Mutational analysis of an antibody Fv against a gammaproteobacterial VOC domain-containing protein

Target sequence: MIEALHLLVLRCKDIEVTKRFYSFLGLIFEKERHGGGPEHYAAMLSDTVFELYPASSEAYEDNSRIGLTVCEDAILPDALSNLGIPIESQHNFHDSIVYVVEDPDGRKVELAVPAHTKG

Starting Fv: VH: EVQLVQSGAEVKKPGDSLKISCKGSGYTFTDYPIGWVRQKPGKGLEWMGIIRTKDSFTRYSPSSLGQVSISVDKSISTAYLQWSSLKASDTAMYYCARGLYYLPYDLLFDSIAYWGQGTLVTVSS VL: QSVLTQPPSVSAAPGQKVTISCSGSNSKMERVDMSWYQQLPETAPKLLIYENDERPSGIPDRFSGSKSGTSATLGITGLQTGDEADYYCGTFDLDLLLFVFGTGTKVTVL

Structure prediction before any mutation:
Amino acid sequence: MIEALHLLVLRCKDIEVTKRFYSFLGLIFEKERHGGGPEHYAAMLSDTVFELYPASSEAYEDNSRIGLTVCEDAILPDALSNLGIPIESQHNFHDSIVYVVEDPDGRKVELAVPAHTKG
Amino acid sequence: EVQLVQSGAEVKKPGDSLKISCKGSGYTFTDYPIGWVRQKPGKGLEWMGIIRTKDSFTRYSPSSLGQVSISVDKSISTAYLQWSSLKASDTAMYYCARGLYYLPYDLLFDSIAYWGQGTLVTVSS
Amino acid sequence: QSVLTQPPSVSAAPGQKVTISCSGSNSKMERVDMSWYQQLPETAPKLLIYENDERPSGIPDRFSGSKSGTSATLGITGLQTGDEADYYCGTFDLDLLLFVFGTGTKVTVL
């Protein structure tokens, strides 16, 4: 039976642009190259390997959606606003506020931030 | 060929207004933000702010906020830096700057690939 | 707050190697790429290094960059009199959400 997500690979129009976006969100990337393959970036997201590879063609499209849980102090709507990153939508989920943004390749990214409950 | 061409040197008095320009060519102007860099005489480089040329969304450094205005006229591929009332401490070389990467969406700007030639502004009392 | 500290000056004889450090003060530096700029006397700066260690076209391979943790280094081998200039590091500051330059280093060729 499946236990965990071990690896996630995103295909990117420009790995440097996408790397900066997810680095802003808190990931620490290492630049890598394996054998004769392309340069790519790898980061750890908990126990998941999070990788950024160049897209295989100019016609690349990826309409998948990624949900990320964010530490209270890591992301604020003010930081997104200050970088000019539009919040496409937001909603409440349990005790979190979920902001939906787009990454540089057009993927929807849900950012679940713990709601400030009192005080 | 990507080029950023700035307006000529200015000699002004305290209290004068001023608007200097930076014209981009050889690329799609609205695909890249434009930043401004100040260098006071004998001092280092100082980031002033950046504008997303597609829609004029602007971010200023703390030292520039409220002191200067950054704007664009995308119909002529030109960015501007503007003072309503110059001070002697505004005497500096001013550079416009463009990054390496296609960046129409956000202002995660980490490198300057192209520089304008600079505009010397002298404000003497 | 987020100051990129460089030594004020370094010097060496022609043909020697110099290194210039650039140090950030917090761990968020691990999440950003460093760039380096050369400013020759009376000229606009130019890009020497981007993405920590990449050279743009036209920059000779005697200029090199590296980054480890919160610190970055520019290396210049085979030092030439034409390398006498001011050198700046630069990066995106994750606290200010803006680009910042280092304090600058004057390289003197003896």
């Amino acid at each position: 039976m499946i236990e965990a997500l071990h690896l996630l690979v995103l295909r990117c129009k420009d790995i440097e642009v996408t790397k900066r976006f997810y680095s802003f969100l808190g990931l620490i990337f290492e630049k890598e190259r394996h054998g004769g393959g392309p340069e790519h970036y790898a980061a750890m997201l908990s126990d998941t390997v999070f990788e950024l590879y160049p897209a295989s063609s100019e016609a690349y499209e990826d309409n998948s959606r990624i949900g990320l849980t964010v530490c209270e102090d890591a992301i604020l709507p003010d930081a997104l606003s200050n970088l000019g990153i539009p919040i496409e939508s937001q909603h409440n989920f349990h005790d979190s506020i979920v902001y939906v943004v787009e990454d540089p390749d057009g993927r929807k990214v849900e950012l679940a931030v713990p709601a400030h409950t009192k005080g | 060929e990507v080029q950023l061409v700035q307006s000529g040197a200015e000699v002004k008095k305290p209290g004068d207004s001023l608007k200097i320009s930076c014209k981009g060519s050889g690329y799609t102007f609205t695909d890249y933000p434009i930043g401004w860099v100040r260098q006071k005489p004998g001092k280092g480089l100082e980031w002033m702010g950046i504008i997303r040329t597609k829609d004029s969304f602007t971010r200023y450094s703390p030292s520039s906020l409220g002191q200067v205005s950054i704007s664009v006229d995308k119909s002529i591929s030109t960015a501007y830096l503007q003072w309503s009332s110059l001070k002697a401490s505004d005497t500096a070389m001013y550079y416009c700057a463009r990054g390496l990467y296609y960046l129409p969406y956000d202002l995660l700007f980490d490198s300057i690939a192209y520089w304008g030639q600079g505009t010397l502004v002298t404000v003497s009392s | 707050q987020s100051v990129l500290t460089q030594p004020p000056s370094v010097s060496a004889a022609p043909g020697q190697k110099v290194t210039i450090s650039c140090s950030g003060s917090n761990s968020k530096m691990e999440r950003v790429d460093m760039s380096w700029y050369q400013q020759l006397p009376e000229t606009a700066p130019k890009l020497l290094i981007y993405e920590n260690d990449e050279r743009p076209s036209g920059i000779p391979d005697r200029f090199s960059g590296s980054k480890s943790g919160t610190s970055a280094t520019l290396g210049i081998t085979g030092l030439q009199t034409g390398d006498e200039a001011d050198y700046y590091c630069g990066t995106f500051d994750l606290d200010l959400l803006l680009f910042v330059f280092g304090t600058g280093t004057k390289v003197t060729v003896l």

The starting Fv covers two helical stretches of the target, E16–F24 and A79–L83, and their neighbouring loops. F21, F24 and L83 offer hydrophobic surface, while E16, K19, R20 and the strand residue K31 supply charges. Binder residues are marked HC (heavy chain) or LC (light chain) and numbered sequentially along each chain; all other residues belong to the target. Structures and binding effects alike are computed by a model rather than measured. Each mutant is built from, and compared with, the running best, initially the starting Fv.

(1) HC D110G and LC F92S replace a CDR-H3 aspartate that forms a salt bridge with R20 and a CDR-L3 phenylalanine that rests on L83. Predicted binding is greatly reduced, and no reliable pose emerges. Losing the charge pair, the hydrophobic cover or both could be responsible.

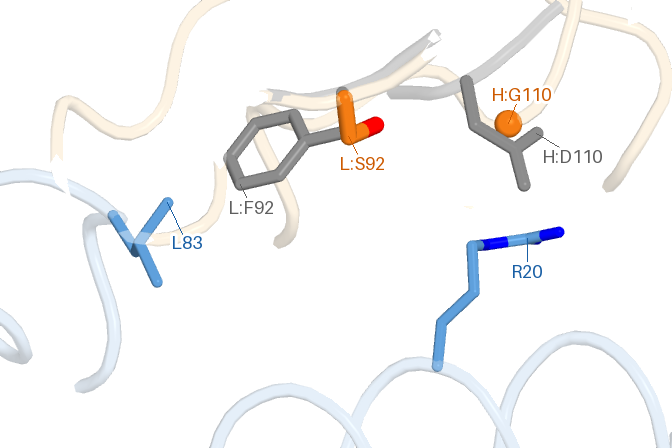
HC D110G and LC F92S near target R20 and L83, with old side chains gray, new ones orange and target residues blue. These views use one predicted model apiece and draw its polar contacts as dashes; the text counts only contacts that most of the models share.

(2) HC R52H alters a CDR-H2 arginine that hydrogen-bonds to the G84 backbone, while HC D110Y replaces the partner of R20. This mutant ranks far worse and cannot be placed with confidence. Histidine may lack the reach of arginine, and tyrosine cannot form the salt bridge.

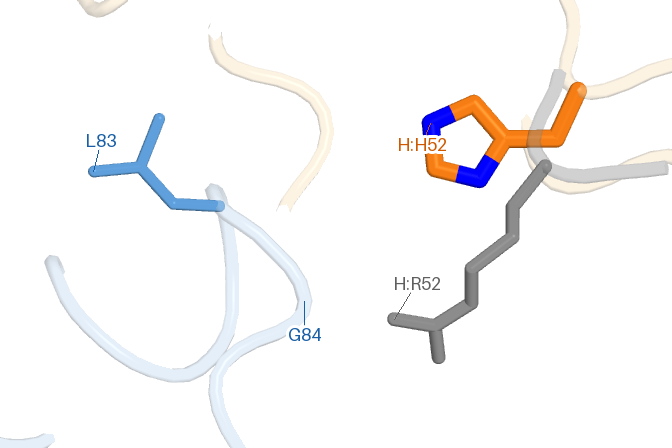
HC R52H beside target L83 and G84.

(3) LC E51R reverses a CDR-L2 charge that pairs with K31 but lies close to the acidic E16; LC F92I changes the ring on L83. The mutant is predicted to bind worse. The arginine now pairs with E16 and the isoleucine meets F24, but the pose shifts and HC R52 loses G84. The new salt bridge apparently does not repay the contacts surrendered.

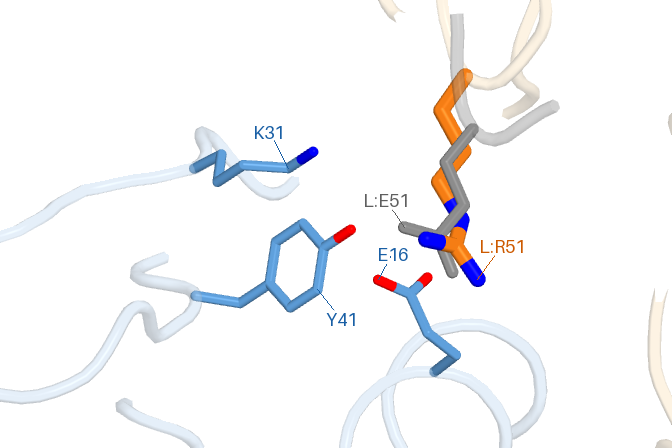
LC E51R among target E16, K31 and Y41.

(4) HC F57L shrinks a CDR-H2 ring lying against N82 and G84. It accompanies HC L108R, at a CDR-H3 leucine that contacts R20, F21, F24 and L83. The pair is predicted to destabilize the complex severely, leaving no dependable pose. A positive charge probably suits this hydrophobic patch beside R20 poorly, although the smaller ring replacement may also contribute.

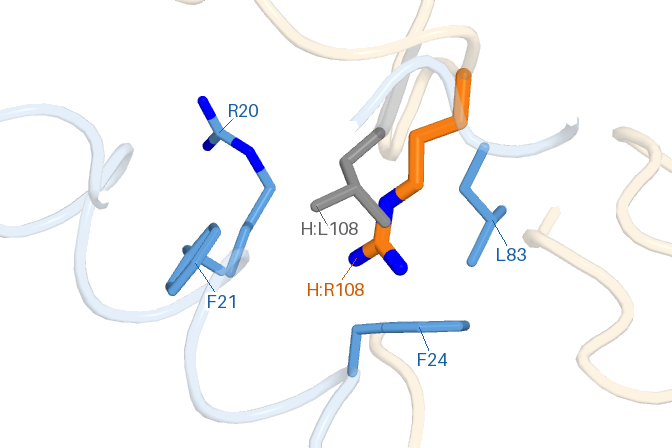
HC L108R facing target R20, F21, F24 and L83.

(5) HC R59N replaces a CDR-H2 arginine hydrogen-bonded to the N82 backbone, and HC D106K a CDR-H3 aspartate touching I85. Predicted binding is improved, making this the running best. The asparagine only grazes N82, as the lysine does L83 and G84. Elsewhere, HC Y101 gains a hydrogen bond to R20 and LC L97 reaches N82. The mutated residues' own contacts do not explain the gain.

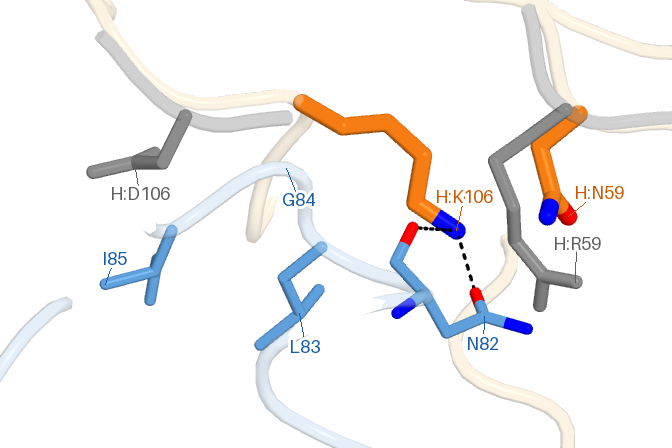
HC R59N and HC D106K near target N82, L83, G84 and I85.

(6) HC L100P changes a CDR-H3 residue with no steady target contact, and HC K106D restores aspartate where lysine skims L83 and G84. The mutant ranks better and becomes the running best. Neither new residue holds the target, but HC Y101 releases E16 and R20, while HC Y102 settles against D14 and V17 and hydrogen-bonds to the backbone of target P104. Proline restricts the backbone and may favor this loop arrangement, though its effect is not isolated.

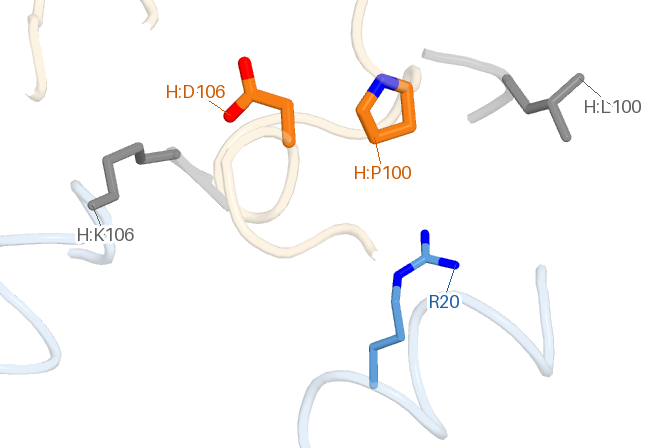
HC L100P and HC K106D, shown with target R20.

(7) HC P104Y replaces a CDR-H3 proline resting on P86, and HC F109D a phenylalanine marginally touching R20. By the score, the result is far inferior. The tyrosine merely brushes L83, the aspartate makes little contact with R20, and HC R52 and HC F57 lose G84 as the pose shifts. One or both original residues may help shape the loop.

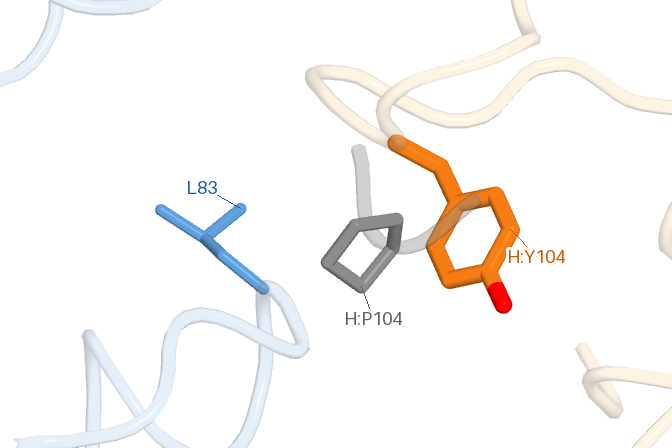
HC P104Y beside target L83.

(8) HC Y105N removes a CDR-H3 tyrosine that lies against target F21, I85, D103 and P104 and hydrogen-bonds to the E102 and D103 backbone. LC L97A shortens a CDR-L3 leucine spanning F24, A79, N82 and L83. Predicted binding falls sharply. The asparagine meets only P86, the alanine retains only N82 and L83, and HC Y102 also loses its hold. Both replacements seem too small for the surfaces they inherit.

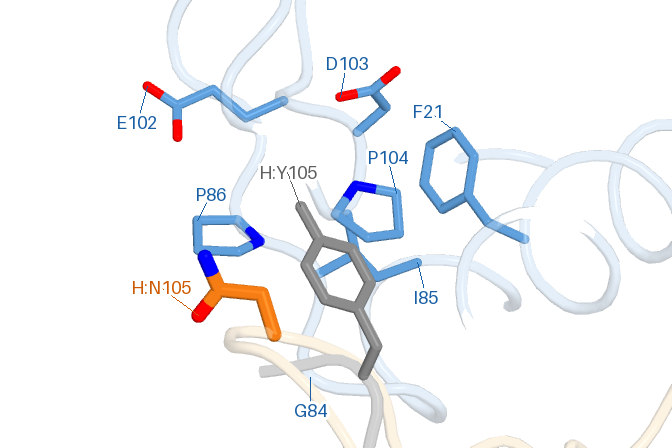
HC Y105N near target F21, I85, P86, E102, D103 and P104.

(9) HC L107I in CDR-H3 and LC F92W both modify residues in contact with L83. The mutant ranks far worse, with no credible pose. Since both mutations preserve hydrophobicity, shape is the likelier problem: isoleucine branches nearer the backbone, and tryptophan needs more room.

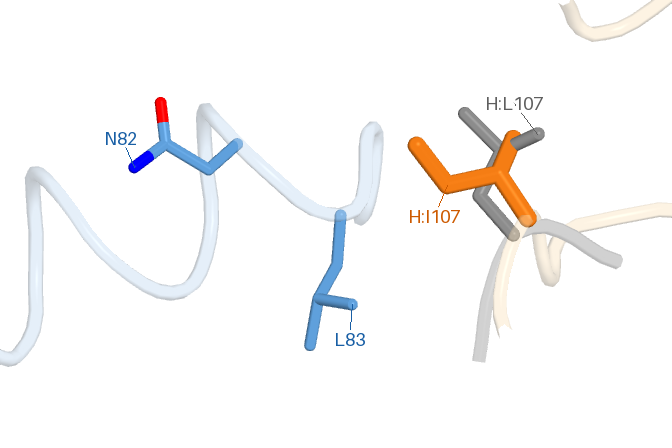
HC L107I next to target N82 and L83.

(10) LC D33W, in CDR-L1, and LC E51Y put aromatic rings in place of acids paired with K19 and K31, respectively; both acids also lie near E16. The complex is predicted to be strongly destabilized, and its pose is uncertain. Any relief of repulsion from E16 is presumably outweighed by lost salt bridges or added bulk.

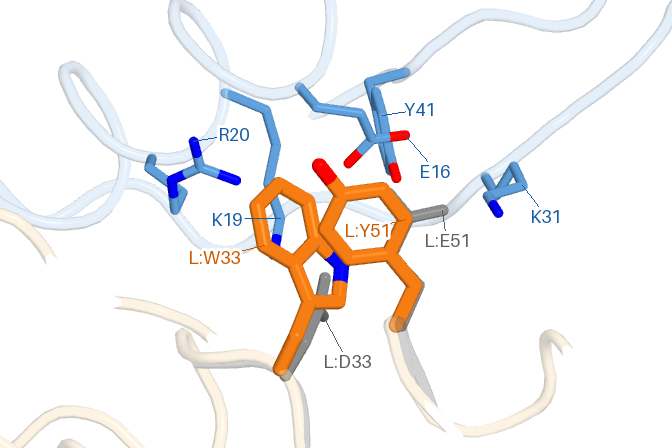
LC D33W and LC E51Y among target E16, K19, R20, K31 and Y41.

(11) HC F57Q changes the ring on N82 and G84, and HC Y102P the tyrosine on target D14, V17 and P104. This mutant is predicted to bind much worse. Glutamine scarcely reaches S81 and N82, proline makes no lasting contact, and HC R52 moves its hydrogen bond from G84 to N82. Weakening separate parts of the interface together probably accounts for the drop.

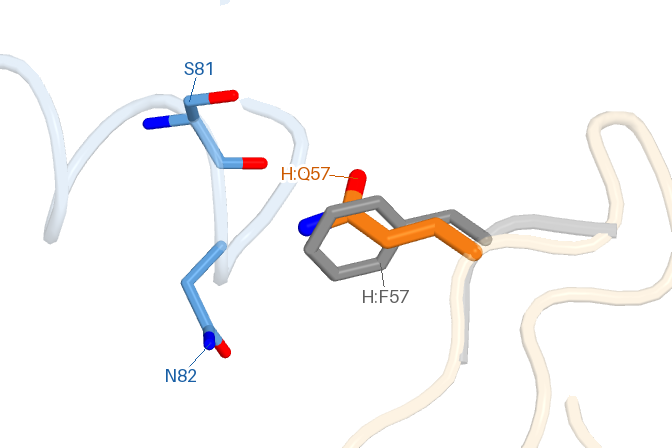
HC F57Q near target S81 and N82.

(12) LC V32E introduces an acid at a CDR-L1 position in slight contact with K19, while LC D33Q neutralizes that lysine's salt-bridge partner. The mutant is far inferior by the score and yields no trustworthy pose. Moving the charge along by one residue appears not to substitute for LC D33, though the valine may itself support the loop.

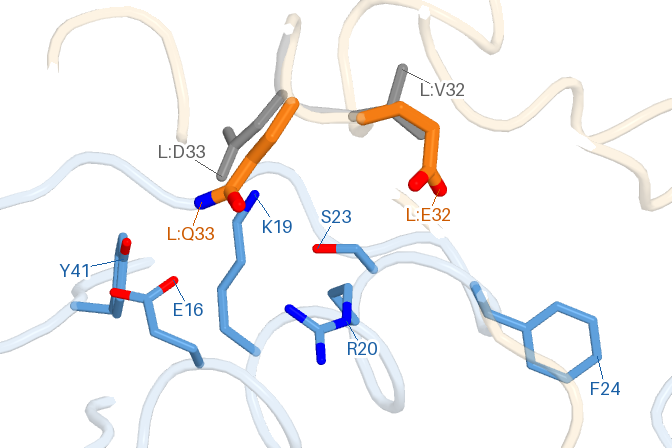
LC V32E and LC D33Q near target E16, K19, R20, S23 and F24.

(13) HC F57W enlarges the ring against N82 and G84, and HC Y102T shortens the residue on target D14, V17 and P104. Predicted binding is markedly reduced. Tryptophan keeps those CDR-H2 contacts and adds S81, but threonine has no steady partner, HC P104 leaves P86, and HC Y105 loses its hydrogen bond to D103. A loosened CDR-H3 is a plausible cause, to which either mutation could contribute.

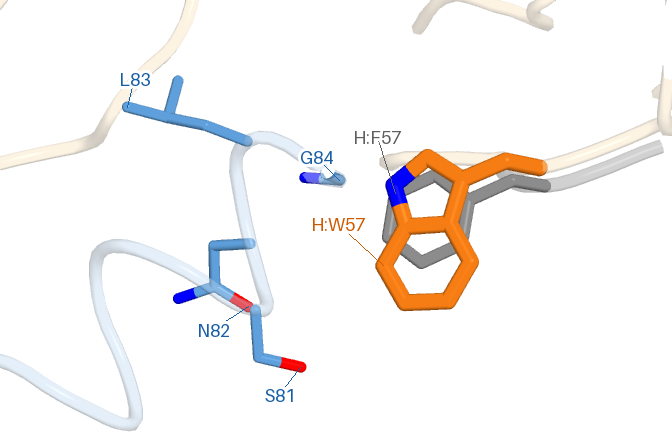
HC F57W against target S81, N82, L83 and G84.

(14) HC Y101G and HC L103F alter CDR-H3 residues that have no persistent target contact in the running best. The pair is predicted to stabilize the complex and is carried forward. Neither new residue engages the target, and the only contact gained is between HC F57 and L83. The benefit may come through loop conformation, but the contacts leave it largely unexplained.

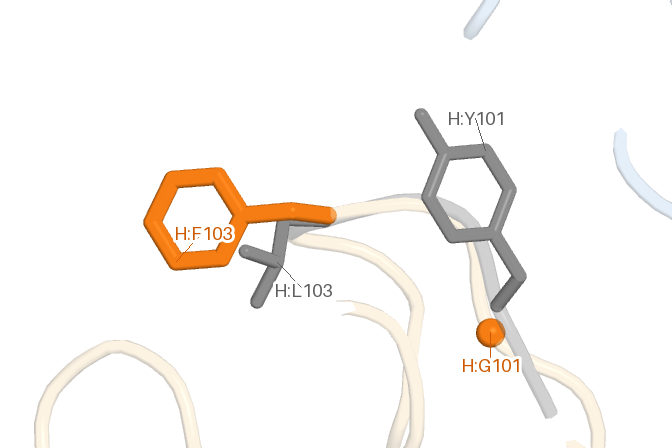
HC Y101G and HC L103F, with no target residue close enough to be drawn.

(15) HC Y102V replaces the tyrosine on target D14, V17 and P104, and HC P104E the proline on P86. The mutant ranks worse. Valine keeps only V17, while glutamate still touches P86. The lost tyrosine contacts, the lost proline rigidity or both may underlie the decline.

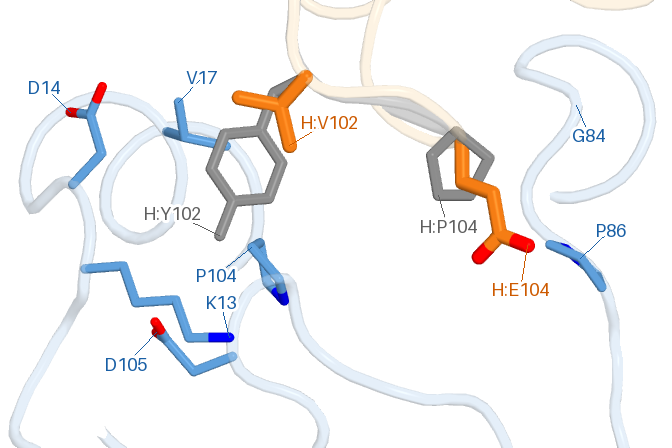
HC Y102V and HC P104E near target D14, V17, P86 and P104.

(16) HC Y102S trims the same tyrosine, and HC D110E lengthens an acid that by now only grazes R20. Predicted binding is essentially unchanged, so the running best stands. Serine retains only V17, whereas glutamate forms a salt bridge with K19 and lies against R20. These gains may offset the tyrosine's lost contacts, although neither mutation is tested alone.

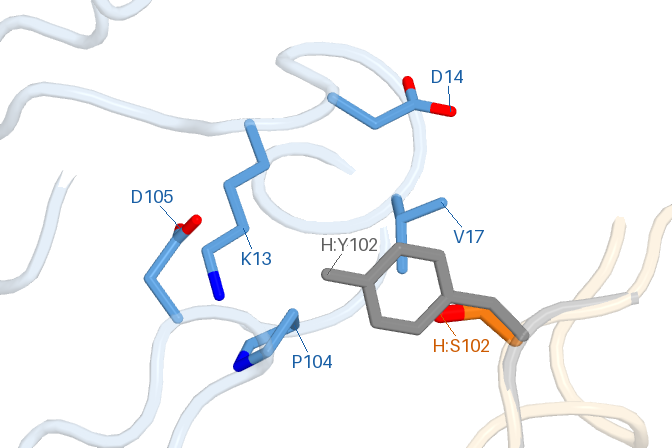
HC Y102S near target D14, V17 and P104.

The best design overall is mutant 14, which carries HC R59N, L100P, Y101G and L103F. It is predicted to bind far better than the starting Fv, with a confidently modelled interface.

Final Fv: VH: EVQLVQSGAEVKKPGDSLKISCKGSGYTFTDYPIGWVRQKPGKGLEWMGIIRTKDSFTNYSPSSLGQVSISVDKSISTAYLQWSSLKASDTAMYYCARGPGYFPYDLLFDSIAYWGQGTLVTVSS VL: QSVLTQPPSVSAAPGQKVTISCSGSNSKMERVDMSWYQQLPETAPKLLIYENDERPSGIPDRFSGSKSGTSATLGITGLQTGDEADYYCGTFDLDLLLFVFGTGTKVTVL

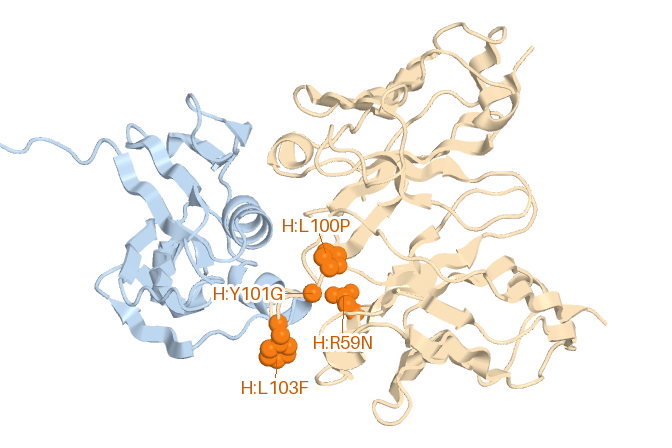
The final complex, with the target pale blue, the binder pale orange and side chains that differ from the start as orange spheres.

Because mutations come in pairs, the preferences of individual positions remain inferences. The predictions favor closely fitted hydrophobic side chains over F24 and L83: leucine at HC 107, HC 108, LC 94 and LC 97, and phenylalanine at LC 92 and HC 57. They favor hydrogen bonds to the target backbone, from HC R52 to G84, HC N59 to N82, LC R31 to S23 and F24, and HC Y105 to E102 and D103. In CDR-H3, HC Y105 also covers V17, F21 and I85, and HC P104 rests on P86. Tyrosine suits HC 102, though serine is tolerated alongside HC D110E. Acids are preferred at LC 33 for K19, at LC 51 and LC 54 for K31, and at HC 110 near R20.

The predictions argue against removing those acids, even beside E16, against placing charge in the hydrophobic patch, and against resizing the residues around L83. The retained mutations lie at the edge of the interface or in CDR-H3 positions without steady contact, suggesting that this target is best approached by preserving the central contacts and adjusting the loop that presents them.